# Side-chain replacements in an antibody against a DUF7662 protein

A glutamate on a helix of the target, a DUF7662 domain-containing protein from the Terrabacteria group, meets both arginines and aromatic rings of the starting antibody Fv. Nothing here is measured: structures and effects on binding alike are computed.

Target sequence: MYSGKYLPIYDYLRKVKTNEVTLSFGEIEEILKFTLPKSAYIHSAWWANDIKSHPQAKSWLQAGWKTKKIELRKTVTFEKTLAPLL

Starting antibody: VH: QVQLQQSGPRLVRPSQTLSLTCAISGDSVSLPGARWSWIRQSPSRGLEWLGRTLLQPIPTNDYAVSVKSRITVNPDTSRNQFTLQLNSVTPEDTALYYCARSGPELGSSSHFYFEYWGQGTLVTVSS VL: QSALTQPASVSGSPGQSITISCTGTSSDVGARNYVNWYQQHPDKAPKVLLYEVSKRASGVSSRFSGSKSGNTASLTISGLQAEDQADYHCSSFDFKIGFVFGGGTKLTVL

Structure prediction before any mutation:
Amino acid sequence: MYSGKYLPIYDYLRKVKTNEVTLSFGEIEEILKFTLPKSAYIHSAWWANDIKSHPQAKSWLQAGWKTKKIELRKTVTFEKTLAPLL
Amino acid sequence: QVQLQQSGPRLVRPSQTLSLTCAISGDSVSLPGARWSWIRQSPSRGLEWLGRTLLQPIPTNDYAVSVKSRITVNPDTSRNQFTLQLNSVTPEDTALYYCARSGPELGSSSHFYFEYWGQGTLVTVSS
Amino acid sequence: QSALTQPASVSGSPGQSITISCTGTSSDVGARNYVNWYQQHPDKAPKVLLYEVSKRASGVSSRFSGSKSGNTASLTISGLQAEDQADYHCSSFDFKIGFVFGGGTKLTVL
Repeated sequence: MYSGKYLPIYDYLRKVKTNEVTLSFGEIEEILKFTLPKSAYIHSAWWANDIKSHPQAKSWLQAGWKTKKIELRKTVTFEKTLAPLL
Repeated sequence: QVQLQQSGPRLVRPSQTLSLTCAISGDSVSLPGARWSWIRQSPSRGLEWLGRTLLQPIPTNDYAVSVKSRITVNPDTSRNQFTLQLNSVTPEDTALYYCARSGPELGSSSHFYFEYWGQGTLVTVSS
Repeated sequence: QSALTQPASVSGSPGQSITISCTGTSSDVGARNYVNWYQQHPDKAPKVLLYEVSKRASGVSSRFSGSKSGNTASLTISGLQAEDQADYHCSSFDFKIGFVFGGGTKLTVL
């Protein structure tokens, strides 16, 4: 479904069995196999759940997840979209 | 306190499989975010990372390109250990083998350095 | 051969300061601050000294300091002591290759 640059995040989140997962920025880069852009480290807006302005958000939104809490330079918490309709 | 205790044979013949075990005490092999690696050291190549396993939150293995076709790293939750299997060894695989842990701390670079190491096992590959 | 370049050996006298270099590429040392230093005494496993370029691991003396400029990282040991005689390894991470190490530097304290 998602086929962009951040496909490894999409693939990872589809495998998570819990309803919430917290990943360090380093863990995210290990999943990606490349470094995040500077804006991901500096601006919490990079992690926003808005695909119109932030096309990278497709990688977690189309996997059925959204960002919940951002600690810049430290962690990102993802929360499974509440979707008994899925 | 976390401790890593290695075991396994010290002599392996060419073309055979090298098998080593790293027993863990003080923490679980399934500790979320903990990464369990094998690293070897030789006079000619120095330290060389071979691969690692991570059980939680999602089982993941990563292997060095140089050995990817021959290596397997397996966790064993029932014995609280992890193993190295390196197939089709040659004399160039002669080295001092270490197990090591990186992680699991969130919000840090702990995933990119090895804080805990086993005692080392010298493996000779020779006829 | 090692992915990161270190001098094979350095020497110094007690009380002096010495610096060990570690040169990589824009894909490892130059990419992020995932540069680490390990001390290894004979017949012992490596012990992490510094991580994230300059942060000291628990229990490591402030005599050990680190820095990075471009693709080159440096370990500085001030107030050199006899027990500092050991091998020193730098490491970094390349997201396509994995962990990369320097060839190691033998420090002799004269």

With each chain numbered sequentially, that glutamate is E30, which forms an acidic patch with E27 and E29. Antibody residues are marked heavy or light, and the rest belong to the target. Each round makes a replacement in the running best.

## Round 1: light F95→L

Light F95→L, in CDR-L3, ranks better and becomes the running best. Phenylalanine lies against E29, E30 and the loop residues K33, F34 and T35. Leucine keeps all but E30 in this model, so its advantage may be a more comfortable fit between helix and loop.

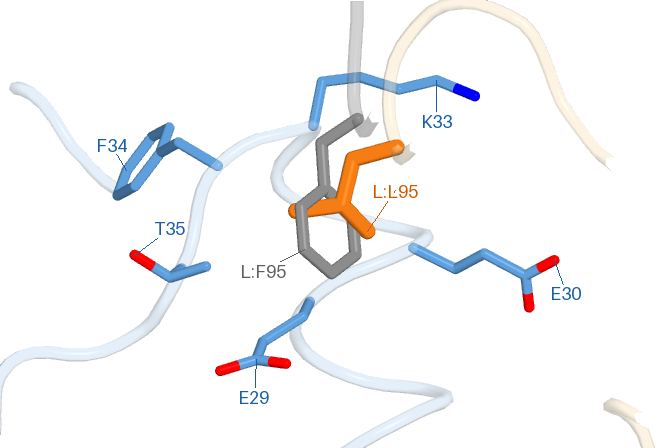
Light F95→L, with the old side chain gray, the new one orange, and target E29, E30, K33, F34 and T35 blue. The close-ups each come from a single predicted structure, whose polar contacts are dashed; some don't hold up in repeat predictions, and the text doesn't count them.

## Round 2: light L95→Y

Light L95→Y brings a predicted loss, so leucine stays. Tyrosine reaches E30 and hydrogen-bonds to E29, but heavy R35, H111 and F112 lose contacts with the acidic helix, and heavy D62 ends up near the like-charged E30. The larger ring may gain its own contacts at its neighbors' expense.

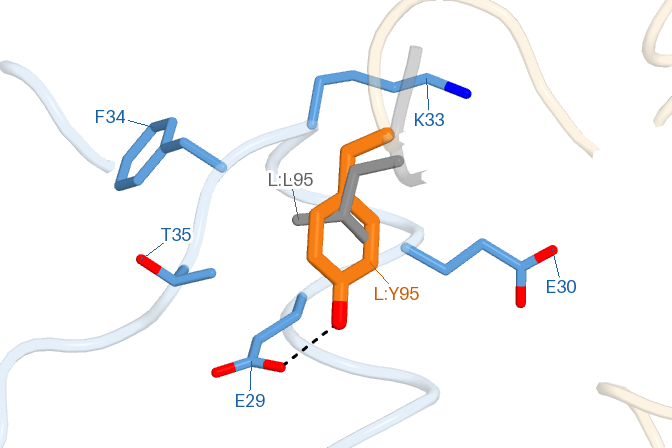
Light L95→Y beside target E29, E30, K33, F34 and T35.

## Round 3: heavy R35→K

The calculation disfavors heavy R35→K in CDR-H1, and arginine is retained. In the running best, arginine rests against E27 and forms a salt bridge with it. Lysine pairs with E30 instead, while heavy H111 loses contact with G26 and the E27 backbone. Positive charge alone seems insufficient.

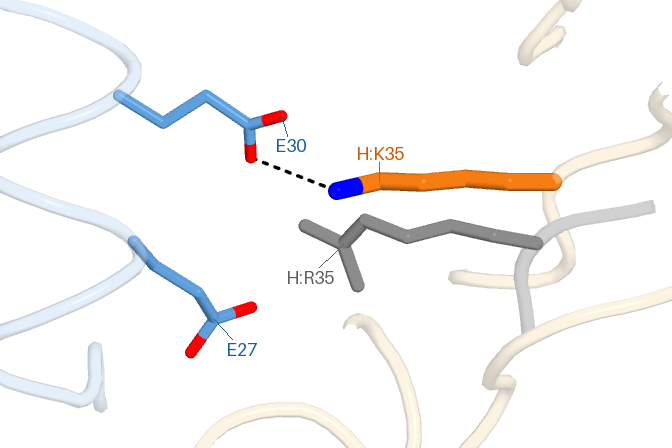
Heavy R35→K with target E27 and E30.

## Round 4: heavy I58→V

With heavy I58→V in CDR-H2, the modelled interface improves, and valine is carried forward. Both side chains touch Y12, K15 and V16. Elsewhere, light R32 trades a hydrogen bond to the L36 backbone for one to Y41, and heavy H111 loses its bond to the E27 backbone. These shifts do not clearly explain the gain.

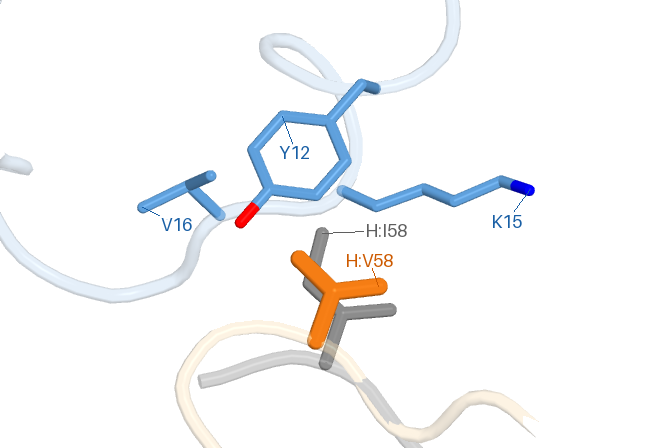
Heavy I58→V against target Y12, K15 and V16.

## Round 5: heavy R35→K

Heavy R35→K, now alongside heavy V58, again ranks worse and is dropped. Lysine once more exchanges arginine's contacts with E27 for a salt bridge to E30. The repetition suggests that arginine's longer reach and flat guanidinium group suit E27.

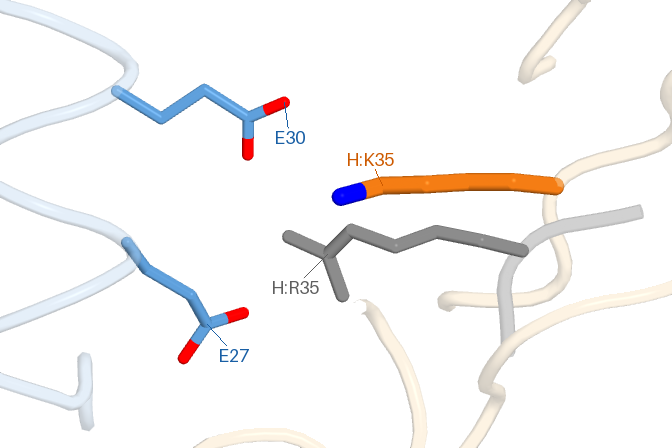
Heavy R35→K near target E27 and E30.

## Round 6: heavy R52→T

Heavy R52→T, in CDR-H2, causes a large predicted loss and is discarded. Arginine forms a salt bridge with E30, which short, neutral threonine cannot reproduce. That is a plausible cause, but the variant cannot be placed reliably on the target, so its contacts are unknown.

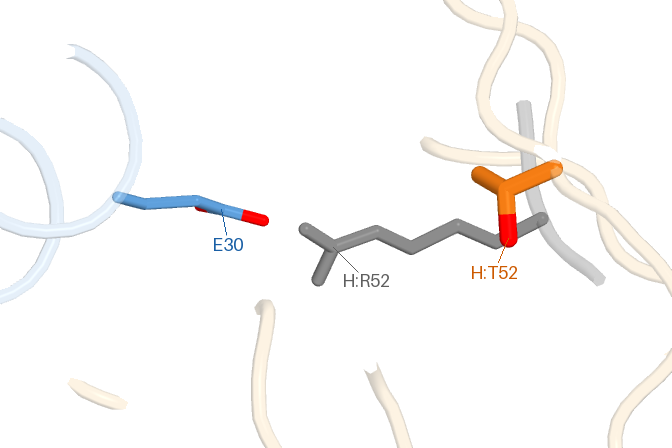
Heavy R52→T with target E30.

## Round 7: heavy V58→Y

The modelled interface deteriorates sharply with heavy V58→Y, leaving valine in place. Tyrosine still touches Y12 and K15 but gives up V16, which heavy P57 now meets. The ring is probably too bulky to sit as valine does.

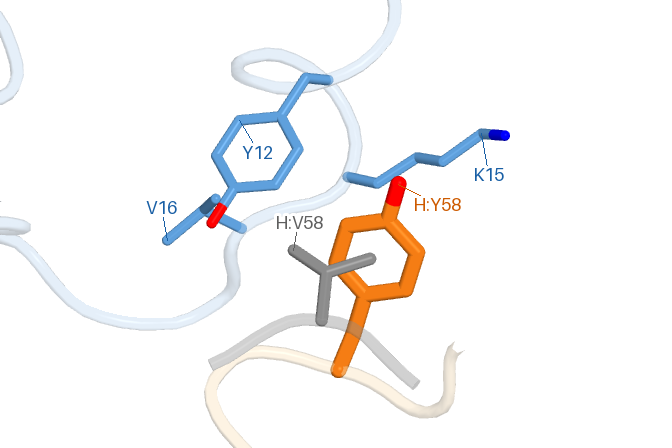
Heavy V58→Y beside target Y12, K15 and V16.

## Round 8: heavy V58→A

Heavy V58→A ranks worse, and the running best stands. Alanine touches Y12, K15 and V16 just as valine does, but its lone methyl group may fill the space less well. Since isoleucine and tyrosine also trail valine, an intermediate size appears to fit best.

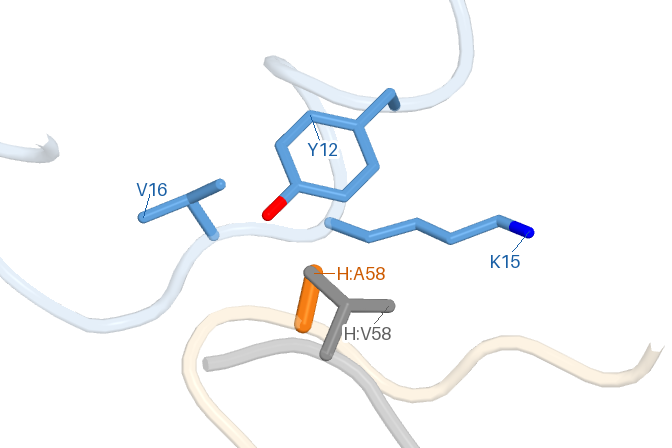
Heavy V58→A against target Y12, K15 and V16.

## Round 9: heavy H111→Y

Heavy H111→Y, in CDR-H3, is disfavored by the calculation and set aside. Histidine leans on E27 and, at this stage, hydrogen-bonds to E30. Tyrosine touches S24 and E27 and bonds to E27 instead. The compact imidazole may suit this space between glutamates better than the longer phenol.

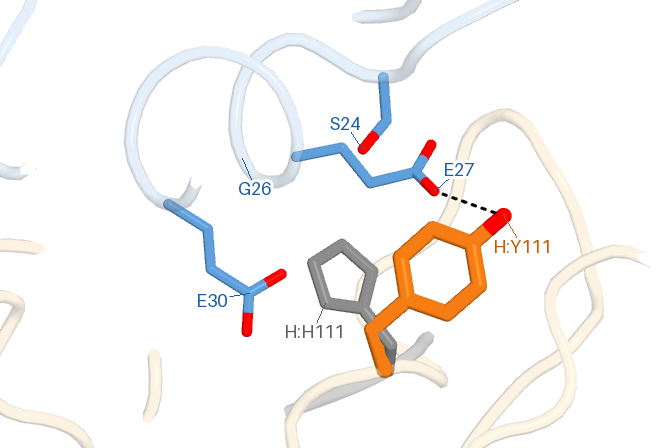
Heavy H111→Y among target S24, G26, E27 and E30.

## Round 10: light K96→Q

Light K96→Q, in CDR-L3, leaves the ranking essentially unchanged and is not adopted. Lysine only grazes K33, whereas glutamine hydrogen-bonds to its backbone. Such a bond may do little more than repay the cost of displacing water.

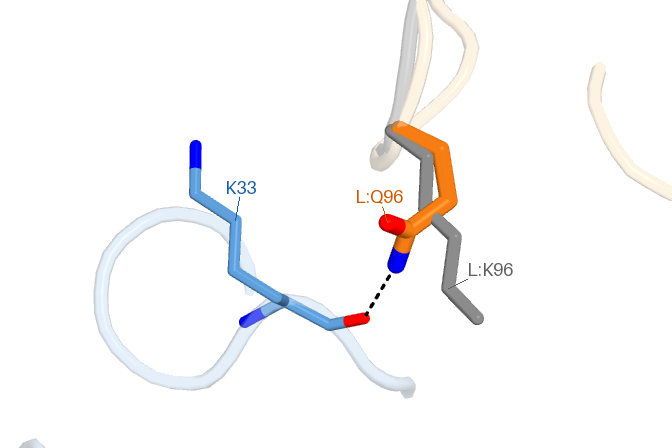
Light K96→Q next to target K33.

## Round 11: heavy G33→H

Heavy G33→H, in CDR-H1, yields a large predicted gain and joins the running best. Glycine has no persistent contact with the target. Histidine lies against E27 and hydrogen-bonds both to it and to the backbone of T22. The gain likely comes from an unused position now engaging the acidic helix and a nearby strand together.

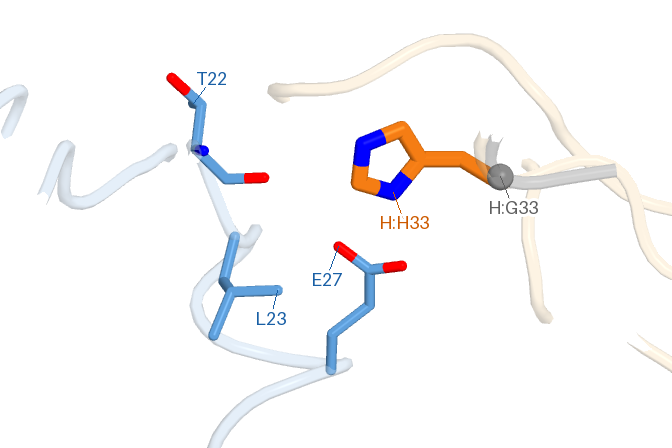
Heavy G33→H with target T22, L23 and E27.

## Round 12: heavy G107→T

The calculation is about neutral on heavy G107→T in CDR-H3, so glycine remains. Glycine skims S24, K74 and T75, and threonine brushes only S24. Contacts this faint probably contribute little either way.

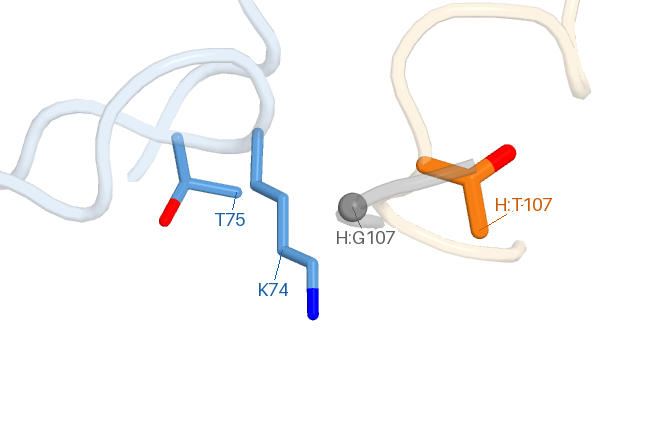
Heavy G107→T near target K74 and T75.

## Round 13: heavy L31→A

Heavy L31→A, in CDR-H1, ranks about level with the running best, which keeps leucine. Neither side chain engages the target consistently, which may be why trimming it matters so little.

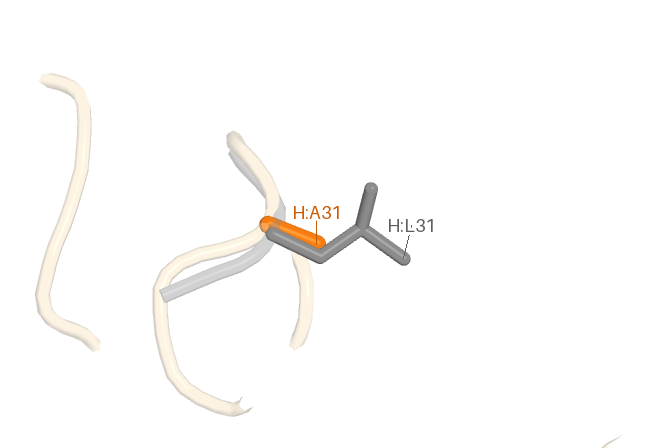
Heavy L31→A, with no target residue close enough to draw.

## Round 14: light L95→R

A predicted loss follows light L95→R, and leucine is kept. In the current model, leucine touches E29, E30, K33, F34 and T35. Arginine retains only K33 and F34 and forms no salt bridge, although heavy H111 gains contacts with G26 and E30. Despite the acids nearby, this spot seems to reward compact nonpolar packing over charge.

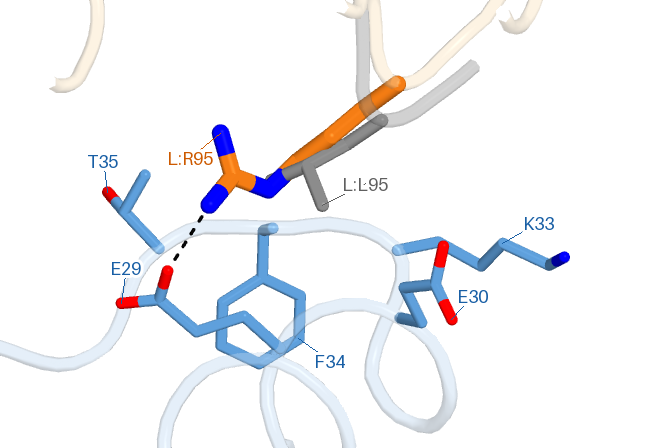
Light L95→R beside target E29, E30, K33, F34 and T35.

## Round 15: heavy F112→H

Heavy F112→H, in CDR-H3, makes no appreciable predicted difference and is not carried forward. Phenylalanine covers G26 and E30. Histidine loses G26 but stays against E30 and adds a hydrogen bond to it, perhaps an even trade.

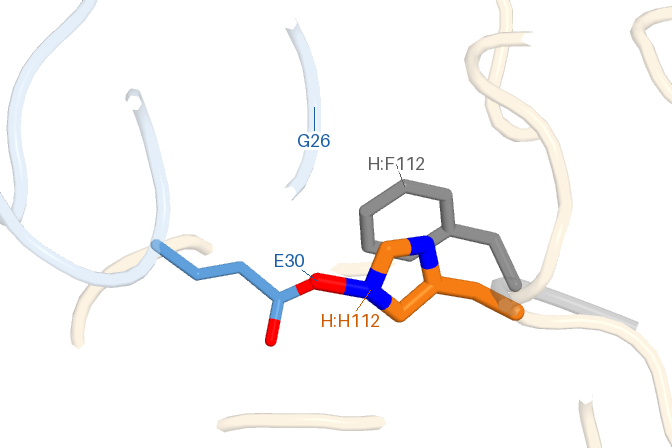
Heavy F112→H with target G26 and E30.

## The resulting design

The best design overall combines light F95→L, heavy I58→V and heavy G33→H, and it ranks far better than the start.

Final antibody: VH: QVQLQQSGPRLVRPSQTLSLTCAISGDSVSLPHARWSWIRQSPSRGLEWLGRTLLQPVPTNDYAVSVKSRITVNPDTSRNQFTLQLNSVTPEDTALYYCARSGPELGSSSHFYFEYWGQGTLVTVSS VL: QSALTQPASVSGSPGQSITISCTGTSSDVGARNYVNWYQQHPDKAPKVLLYEVSKRASGVSSRFSGSKSGNTASLTISGLQAEDQADYHCSSFDLKIGFVFGGGTKLTVL

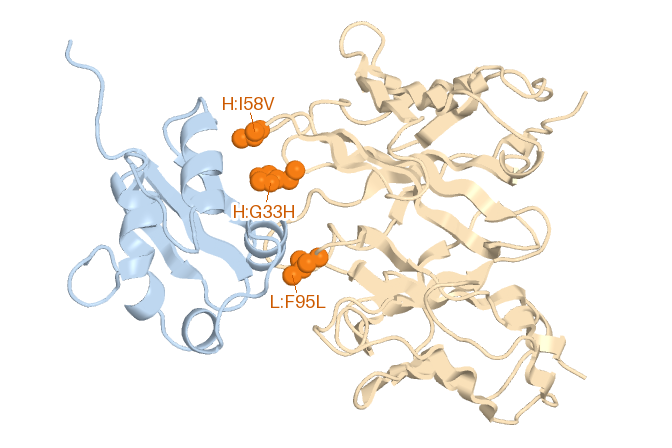
The whole final complex, with the target pale blue, the antibody pale orange, and side chains that differ from the start as orange spheres.

## What this target wants from a binder

The predictions favor arginines facing the acidic helix: heavy R35 at E27 and E30, and heavy R52 at E30. Light R32 pairs with E29, though no replacement tests its importance. They also favor histidine at heavy 33, linking E27 with the T22 backbone, and histidine over tyrosine at heavy 111.

Around this charged center, modest aliphatic side chains rank best: leucine at light 95, between the helix and the K33–T35 loop, and valine at heavy 58, against Y12, K15 and V16. Heavy 112 accepts phenylalanine or histidine, and the replacements tried at heavy 31, heavy 107 and light 96 make little difference.

The calculations argue against lysine at heavy 35, threonine at heavy 52, aromatic rings or arginine at light 95, and either tyrosine or alanine at heavy 58. An added hydrogen bond does not ensure a predicted gain, so weigh it against the contacts that the replacement gives up.